User: The target is the FKBP-type PPIase domain of FK506-binding protein 3 from Dictyostelium discoideum.

Target sequence: GDYISLKYVGKFEDGTVFDSSEIHGGFSFNFTIGERKVIPGLEIGTINICEGEKRSIKIPYQLAYGENGIENAIPPRTDIYFDLEVVSIE

Starting nanobody, numbered sequentially along the chain: QVQLVESGGGLVQAGGSLRLSCAASGSTSGLHAMGWYRQAPGKQRELVAAITTEGDTRYGDFVKGRFTISRGNAKNTVYLQMNSLSVEDTAVYYCAASIRIRLFLLRRYWGQGTQVTVSS

Here is the predicted structure of the unmutated complex.
């Protein structure tokens, strides 16, 4: 596992933002690939991502929050989209 | 559930100082960041200062070194030291916490706000 620091905007198909780095103070979010700290779709979607890269990904619900979603946050069976900006990779 | 309790707001003369505090309680095990936002009438809520559990800080551009955010010894408490206050700083100041609830997803929680009024 690589240690990735990124900024993100998480959106539904209609463009509604459900989460973003800016909402949380503009800090980058950090994770180590393989530690299962993020949804599988994000680990897959960041394959071969490079420092400084901006990438937009679609994550089908099966690789995001699944049949049940997250109460009061992500509806059931909902695909999600991320715009990512990689700050650093260790 | 998460509760945020602010204190320290009030009336202060221009040029003066205030110290705001906020304590988070409830389901806080996934705490990622805490901070302060403000909203004046007719304006959008804007970042004042934020700090992560790792100690990284960010400030709104208008702060210009006048405010300092810090964490208390208790991990769920933050302070905002506000110096050199001016009339433009008059607003309701809201504590905010960002808590990881599941696999990347962060939830934002808000306090009820505390009024800061700066008189000339």
């Amino acid at each position: 596992g690589d240690y990735i620091s990124l900024k993100y905007v998480g959106k539904f198909e209609d463009g509604t933002v459900f989460d973003s780095s800016e909402i949380h103070g503009g800090f980058s979010f950090n994770f180590t690939i393989g530690e299962r700290k993020v949804i599988p779709g994000l680990e897959i979607g960041t394959i071969n991502i490079c420092e400084g890269e901006k990438r937009s990904i679609k994550i089908p619900y099966q690789l995001a929050y699944g049949e049940n979603g997250i109460e009061n946050a992500i509806p059931p069976r909902t695909d999600i989209y991320f715009d990512l900006e990689v700050v650093s990779i260790e | 559930q998460v509760q945020l309790v602010e204190s320290g707001g009030g009336l202060v003369q221009a040029g003066g100082s205030l110290r705001l505090s906020c304590a988070a309680s409830g389901s806080t095990s996934g705490l990622h960041a805490m901070g302060w936002y403000r909203q004046a009438p007719g304006k959008q809520r804007e970042l004042v200062a934020a700090i992560t559990t790792e100690g990284d800080t960010r400030y709104g551009d208008f702060v210009k070194g006048r405010f300092t955010i810090s964490r208390g010894n208790a991990k769920n408490t933050v302070y905002l030291q506000m110096n050199s206050l001016s009339v433009e700083d008059t607003a309701v100041y809201y504590c905010a916490a960002s808590i990881r609830i599941r696999l990347f997803l962060l939830r934002r929680y808000w306090g009820q706000g505390t009024q800061v009024t700066v008189s000339s």

Model: All structures and binding changes here are computational predictions, not observations.

User: Say whether R102M in the binder raises binding.

Model: It doesn't; predicted binding is flat. Methionine rests against target Ile70 as arginine does, suggesting that this contact needs no charge. The starting design remains the template, the best design so far, on which each trial builds.

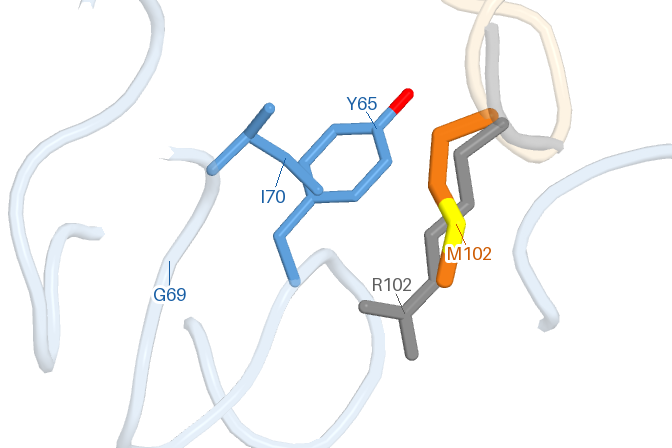
R102M near target Tyr65, Gly69 and Ile70, with the old side chain gray, the new one orange and target residues blue. Each close-up shows one of several predicted models, with close polar atoms joined by dashes; the text counts only contacts that most of the models share.

User: Is the F104K variant's binding stronger or weaker?

Model: Weaker, by prediction. Phe104, in the binder's CDR3 loop, fills a pocket formed by target Tyr8, Phe29, Val38, Leu42 and Phe82. Lysine cannot be placed reliably, though burying its charge there would probably be costly. The template keeps Phe104.

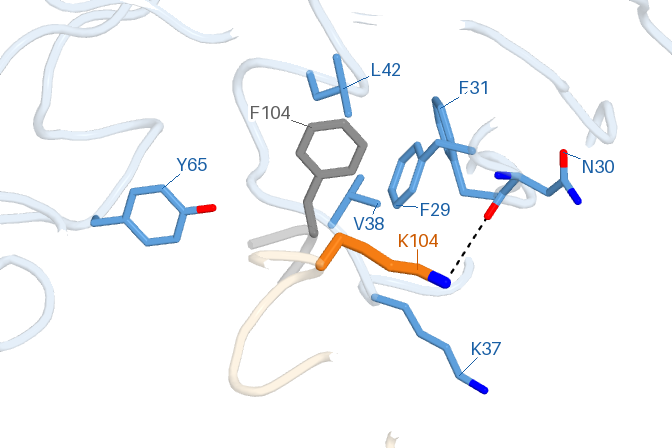
F104K with target Phe29, Val38 and Leu42.

User: Is L105I+R108I expected to increase affinity?

Model: No; a large decrease is expected, so the template stands. In CDR3, Leu105 touches target Phe18, Asp19, Tyr65 and Ile70, while Arg108 lies against target Ile23 and His24 and hydrogen-bonds to the Ile23 backbone. The placement of both isoleucines is uncertain, and neither can be blamed alone.

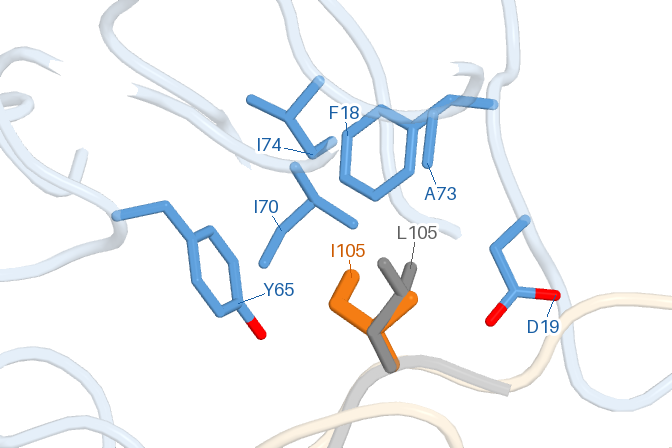
L105I with target Phe18, Asp19, Tyr65 and Ile70.

User: Gain, loss or no change from T52N?

Model: A predicted gain, and Asn52 joins the template. Both threonine and asparagine at this CDR2 position sit against target Phe27, and binder Arg108 loses its contact with target His24. These contacts don't explain the improvement.

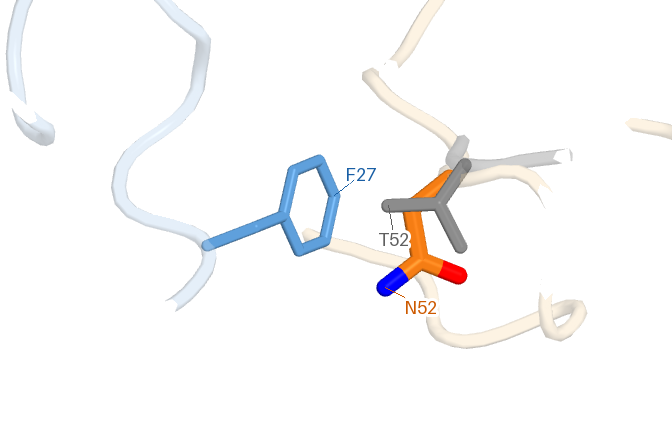
T52N beside target Phe27.

User: Does the L103G+F104Y variant lose affinity?

Model: No, modelled affinity is about preserved. Binder Leu103 contacts target Lys37, Val38 and Ile39 and makes a backbone hydrogen bond to Tyr65, whereas glycine only grazes that surface. Tyr104 leaves the pocket for target Ile70. Binder Leu105 shifts onto target Tyr8, Phe29 and Leu42, which may compensate by refilling the pocket. The template is unchanged.

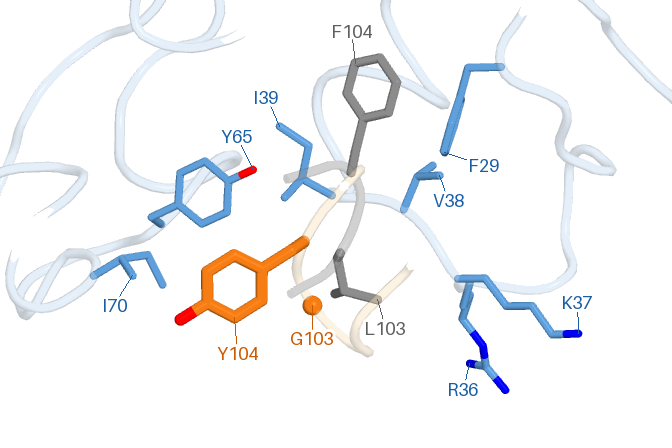
L103G+F104Y with target Phe29, Lys37, Val38, Tyr65 and Ile70.

User: Suppose someone swaps F104K into the current template. Is that an upgrade?

Model: No, a predicted downgrade, so Phe104 stays. Lysine touches target Phe29, Lys37 and Val38 and hydrogen-bonds to the Asn30 backbone, but gives up Leu6, Tyr8, Leu42, Phe82 and a backbone bond to Tyr65. The new polar contact probably cannot repay the lost hydrophobic packing.

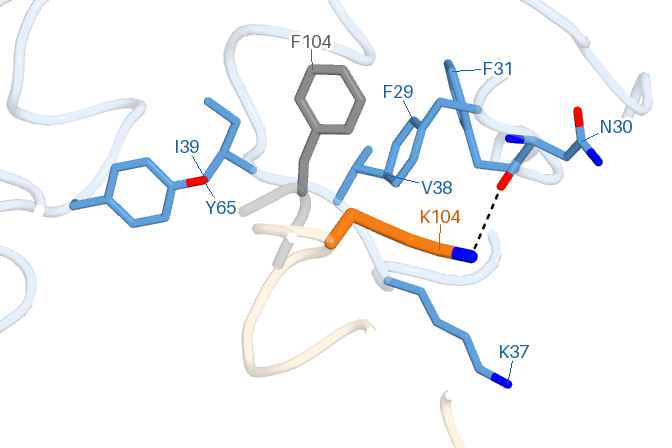
F104K with target Phe29, Asn30, Lys37 and Val38.

User: Say whether A50I+T57M raises binding.

Model: It does in the model, and both CDR2 substitutions enter the template. Ile50 keeps alanine's contact with target Phe27 and also reaches Gly25, while residue 57 only brushes Phe27 either way. Binder Arg58 trades its Phe27 contact for a salt bridge with target Glu22. Fuller packing and the charge pair may both help, but neither substitution is tested alone.

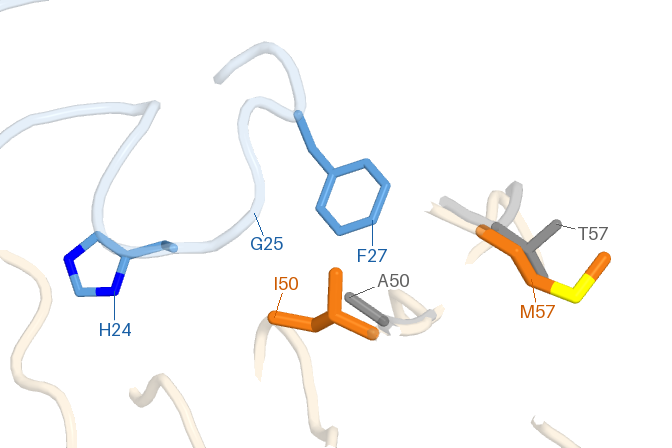
A50I+T57M with target His24, Gly25 and Phe27.

User: Pick the word for binding with S98I+R107H: stronger or weaker?

Model: Much weaker, as computed. Ser98 in CDR3 hydrogen-bonds to target His24; isoleucine touches that residue but cannot make the bond. Binder residue 107 is peripheral before and after, and Arg58 loses its salt bridge to target Glu22. Either lost interaction could matter, and neither substitution is kept.

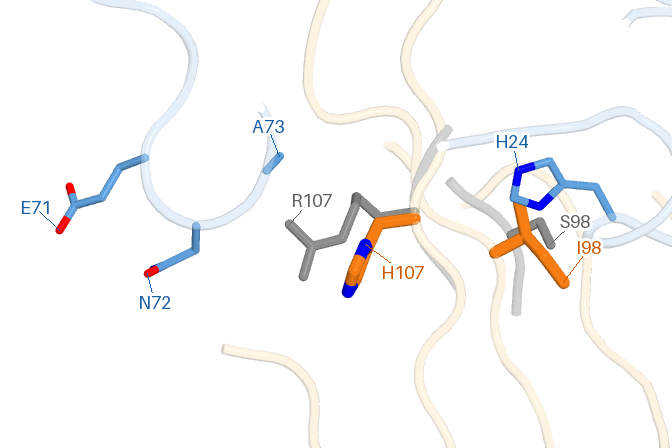
S98I+R107H with target His24, Glu71 and Asn72.

User: Is S98N expected to increase affinity?

Model: No; a large decrease is expected. Although polar, asparagine also meets target His24 without the hydrogen bond, and binder Ala33 loses contact with target Phe27. The site seems to need serine's small size and well-placed hydroxyl, so the template retains Ser98.

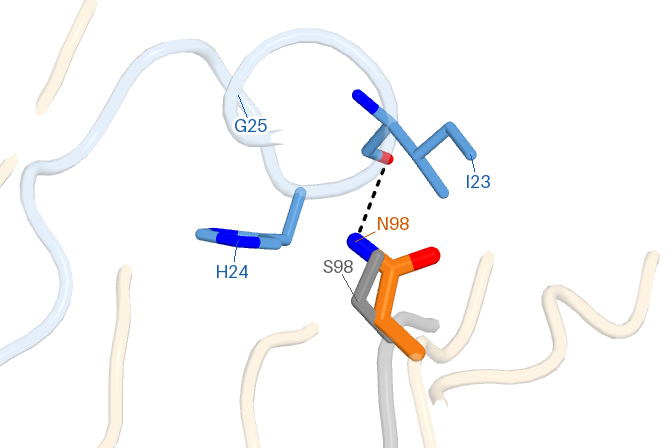
S98N with target Ile23, His24 and Gly25.

User: Gain, loss or no change from R100Y?

Model: A predicted loss, leaving the template as it is. Arginine and tyrosine at this CDR3 position both lean on target Phe29, so the contacts offer no clear cause.

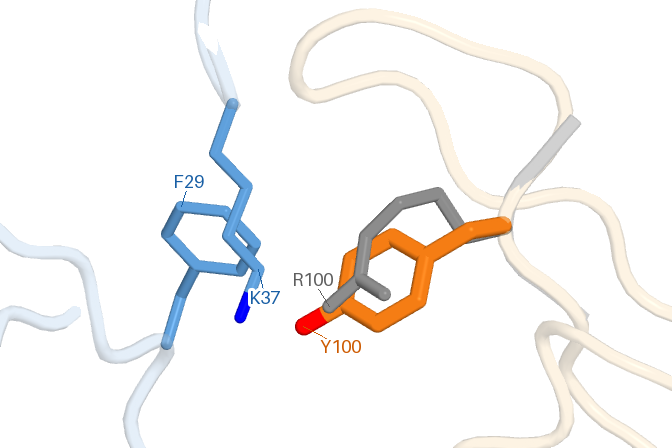
R100Y with target Phe29 and Lys37.

User: Does the R100E variant lose affinity?

Model: No, it gains a great deal of predicted affinity, and Glu100 enters the template. The contact with target Phe29 persists, and binder Glu54 gains a hydrogen bond to target Asn30. Binder Leu103 and Leu105 lose touch with target Ile39 and Asp19, respectively. A negative charge may suit nearby target Lys37, although no salt bridge appears. Given tyrosine's result, simply removing the positive charge seems insufficient.

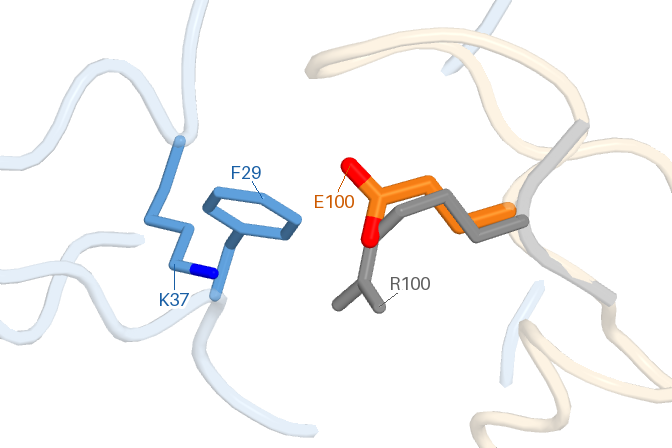
R100E with target Phe29 and Lys37.

User: Would swapping in L105F be an upgrade?

Model: No, more of a wash in the predictions. Phenylalanine keeps leucine's contacts with target Phe18, Ile70 and Ile74 and exchanges Tyr65 for Ala73. This hydrophobic patch apparently accepts a ring without rewarding it, and the template keeps Leu105.

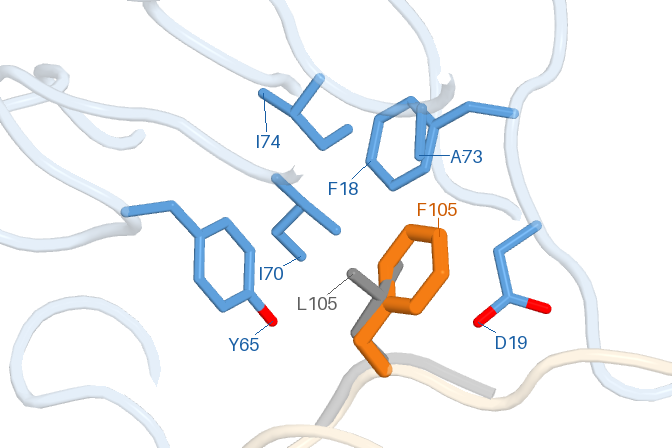
L105F with target Phe18, Tyr65, Ile70, Ala73 and Ile74.

User: Say whether E54D+L103G raises binding.

Model: It doesn't; it lowers predicted binding, and the template holds. The shorter Asp54 loses the hydrogen bond to target Asn30. Gly103 forms a backbone bond with target Ile39 but gives up leucine's packing against Lys37 and Val38. Either substitution could be responsible.

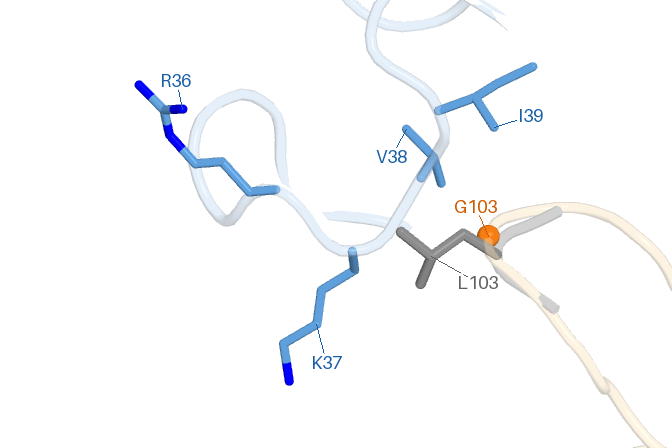
L103G with target Lys37, Val38 and Ile39.

User: Stronger or weaker with S98L+L105F?

Model: Far weaker in the model, so neither is adopted. Leu98 cannot hydrogen-bond to target His24, and binder Leu106 loses its backbone bond to target Asp19. Phe105 keeps leucine's contacts and adds target Ala73. Since L105F alone is about neutral, S98L is the likely cause.

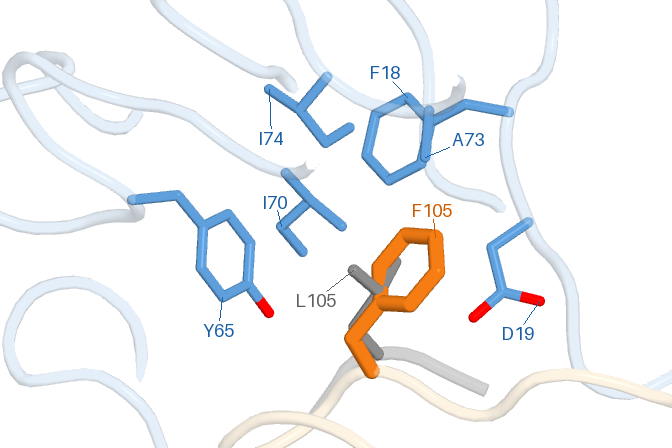
L105F with target Phe18, Asp19, Tyr65 and Ala73.

User: Is D56E expected to increase affinity?

Model: No; little change is expected. Both acidic side chains lie against target Phe27 from CDR2, and the extra length finds no new partner. Asp56 stays in the template.

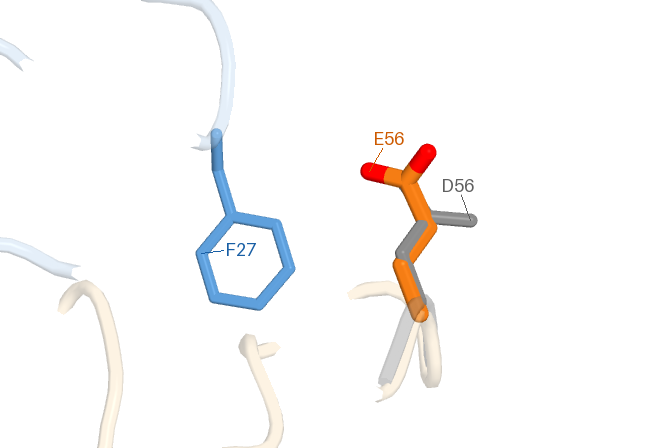
D56E beside target Phe27.

User: Gain, loss or no change from N52S+F104Y?

Model: A large predicted loss, so the template stands. Ser52 still touches target Phe27, but Tyr104 again leaves the pocket for target Ile70, perhaps because its hydroxyl fits poorly inside. This time binder Leu105 does not move in. Binder Glu54 also loses its bond to target Asn30, and new interactions, including a salt bridge from binder Glu100 to target Lys37, apparently fail to compensate. Each substitution's share is unresolved.

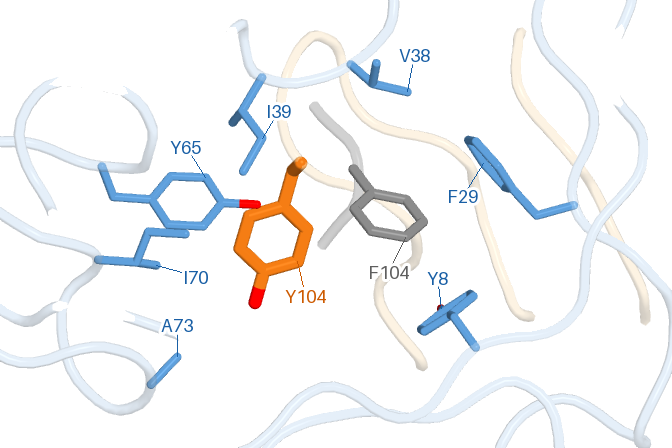
F104Y with target Tyr8, Phe29, Val38 and Ile70.

User: Does the R58G+R108S variant lose affinity?

Model: Yes, much predicted affinity is lost. Gly58 forfeits the salt bridge to target Glu22 and a hydrogen bond to the Gly25 backbone. Ser108 bonds to target His24 but lets go of Ile23. The arginines' long reach probably matters at one or both sites, and the template keeps both.

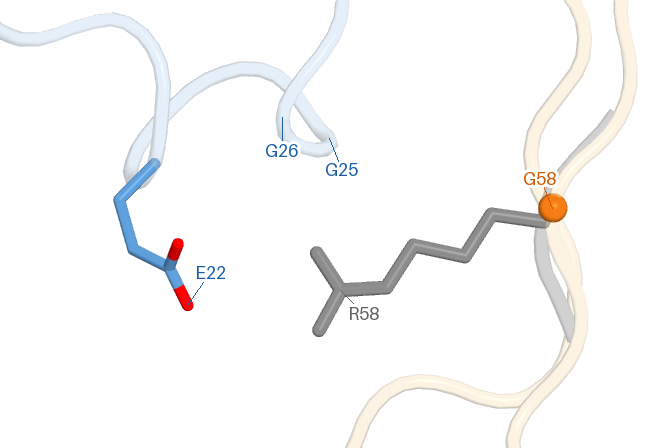
R58G with target Glu22, Gly25 and Gly26.

User: Suppose someone swaps in R102Y+F104I. Is that an upgrade?

Model: No, it is predicted to be a wash, and the template is unchanged. Tyr102 keeps the contact with target Ile70 and adds Tyr65. Ile104 holds target Tyr8, Phe29, Val38 and Leu42 but falls short of Leu6 and Phe82. A smaller hydrophobic residue seems workable there, though Tyr102 could be masking a cost.

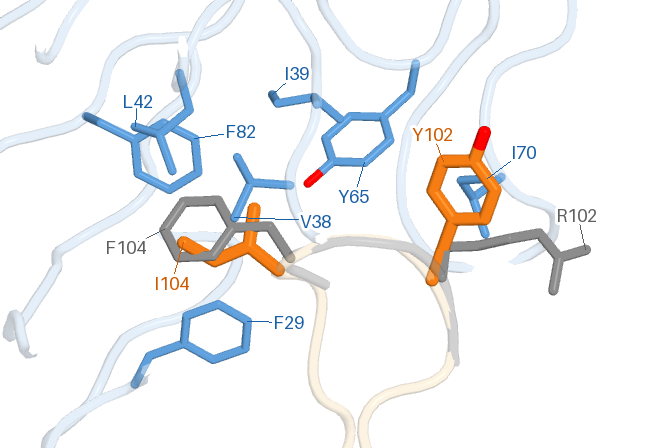
R102Y+F104I with target Phe29, Val38, Leu42, Tyr65, Ile70 and Phe82.

User: Which design is best overall?

Model: The template carrying A50I+T52N+T57M+R100E, which is predicted to bind far better than the start.

Its sequence is: QVQLVESGGGLVQAGGSLRLSCAASGSTSGLHAMGWYRQAPGKQRELVAIINTEGDMRYGDFVKGRFTISRGNAKNTVYLQMNSLSVEDTAVYYCAASIEIRLFLLRRYWGQGTQVTVSS

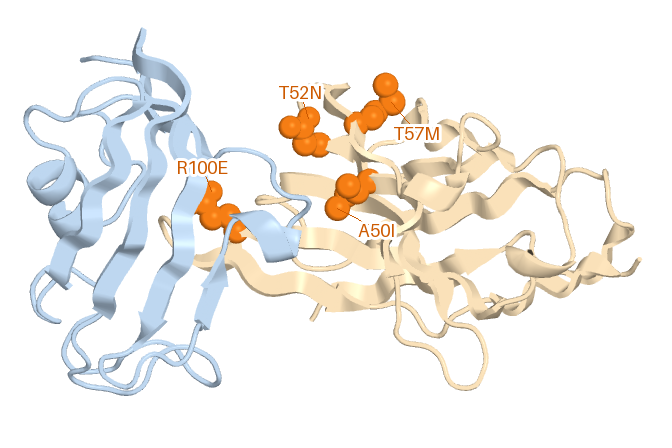
The whole final complex, with the target pale blue, the binder pale orange and side chains that differ from the start as orange spheres.

User: What does this target want from a binder?

Model: The predictions favor a hydrophobic CDR3 tip, with Phe104 in the pocket around target Tyr8, Phe29, Val38 and Leu42, flanked by Leu103 and by leucine or phenylalanine at 105. Around it, they favor polar links from binder to target: Ser98 to His24, Arg58 to Glu22, Glu54 to Asn30, Arg108 to the Ile23 backbone, and the Leu106 backbone to Asp19.

Glutamate is the preferred residue among those tried at binder position 100. Against target Phe27, the model favors Asn52 and also Ile50, the latter tested only alongside Met57. Binder positions 56 and 102 appear more forgiving.

The predictions argue against larger side chains at binder position 98, tyrosine at 100 and lysine at 104, while tyrosine at 104 is tolerated only in the variant where a neighbor refills the pocket. Replacing Arg58 or Arg108, or shortening Glu54, also looks risky, though that evidence comes only from paired substitutions.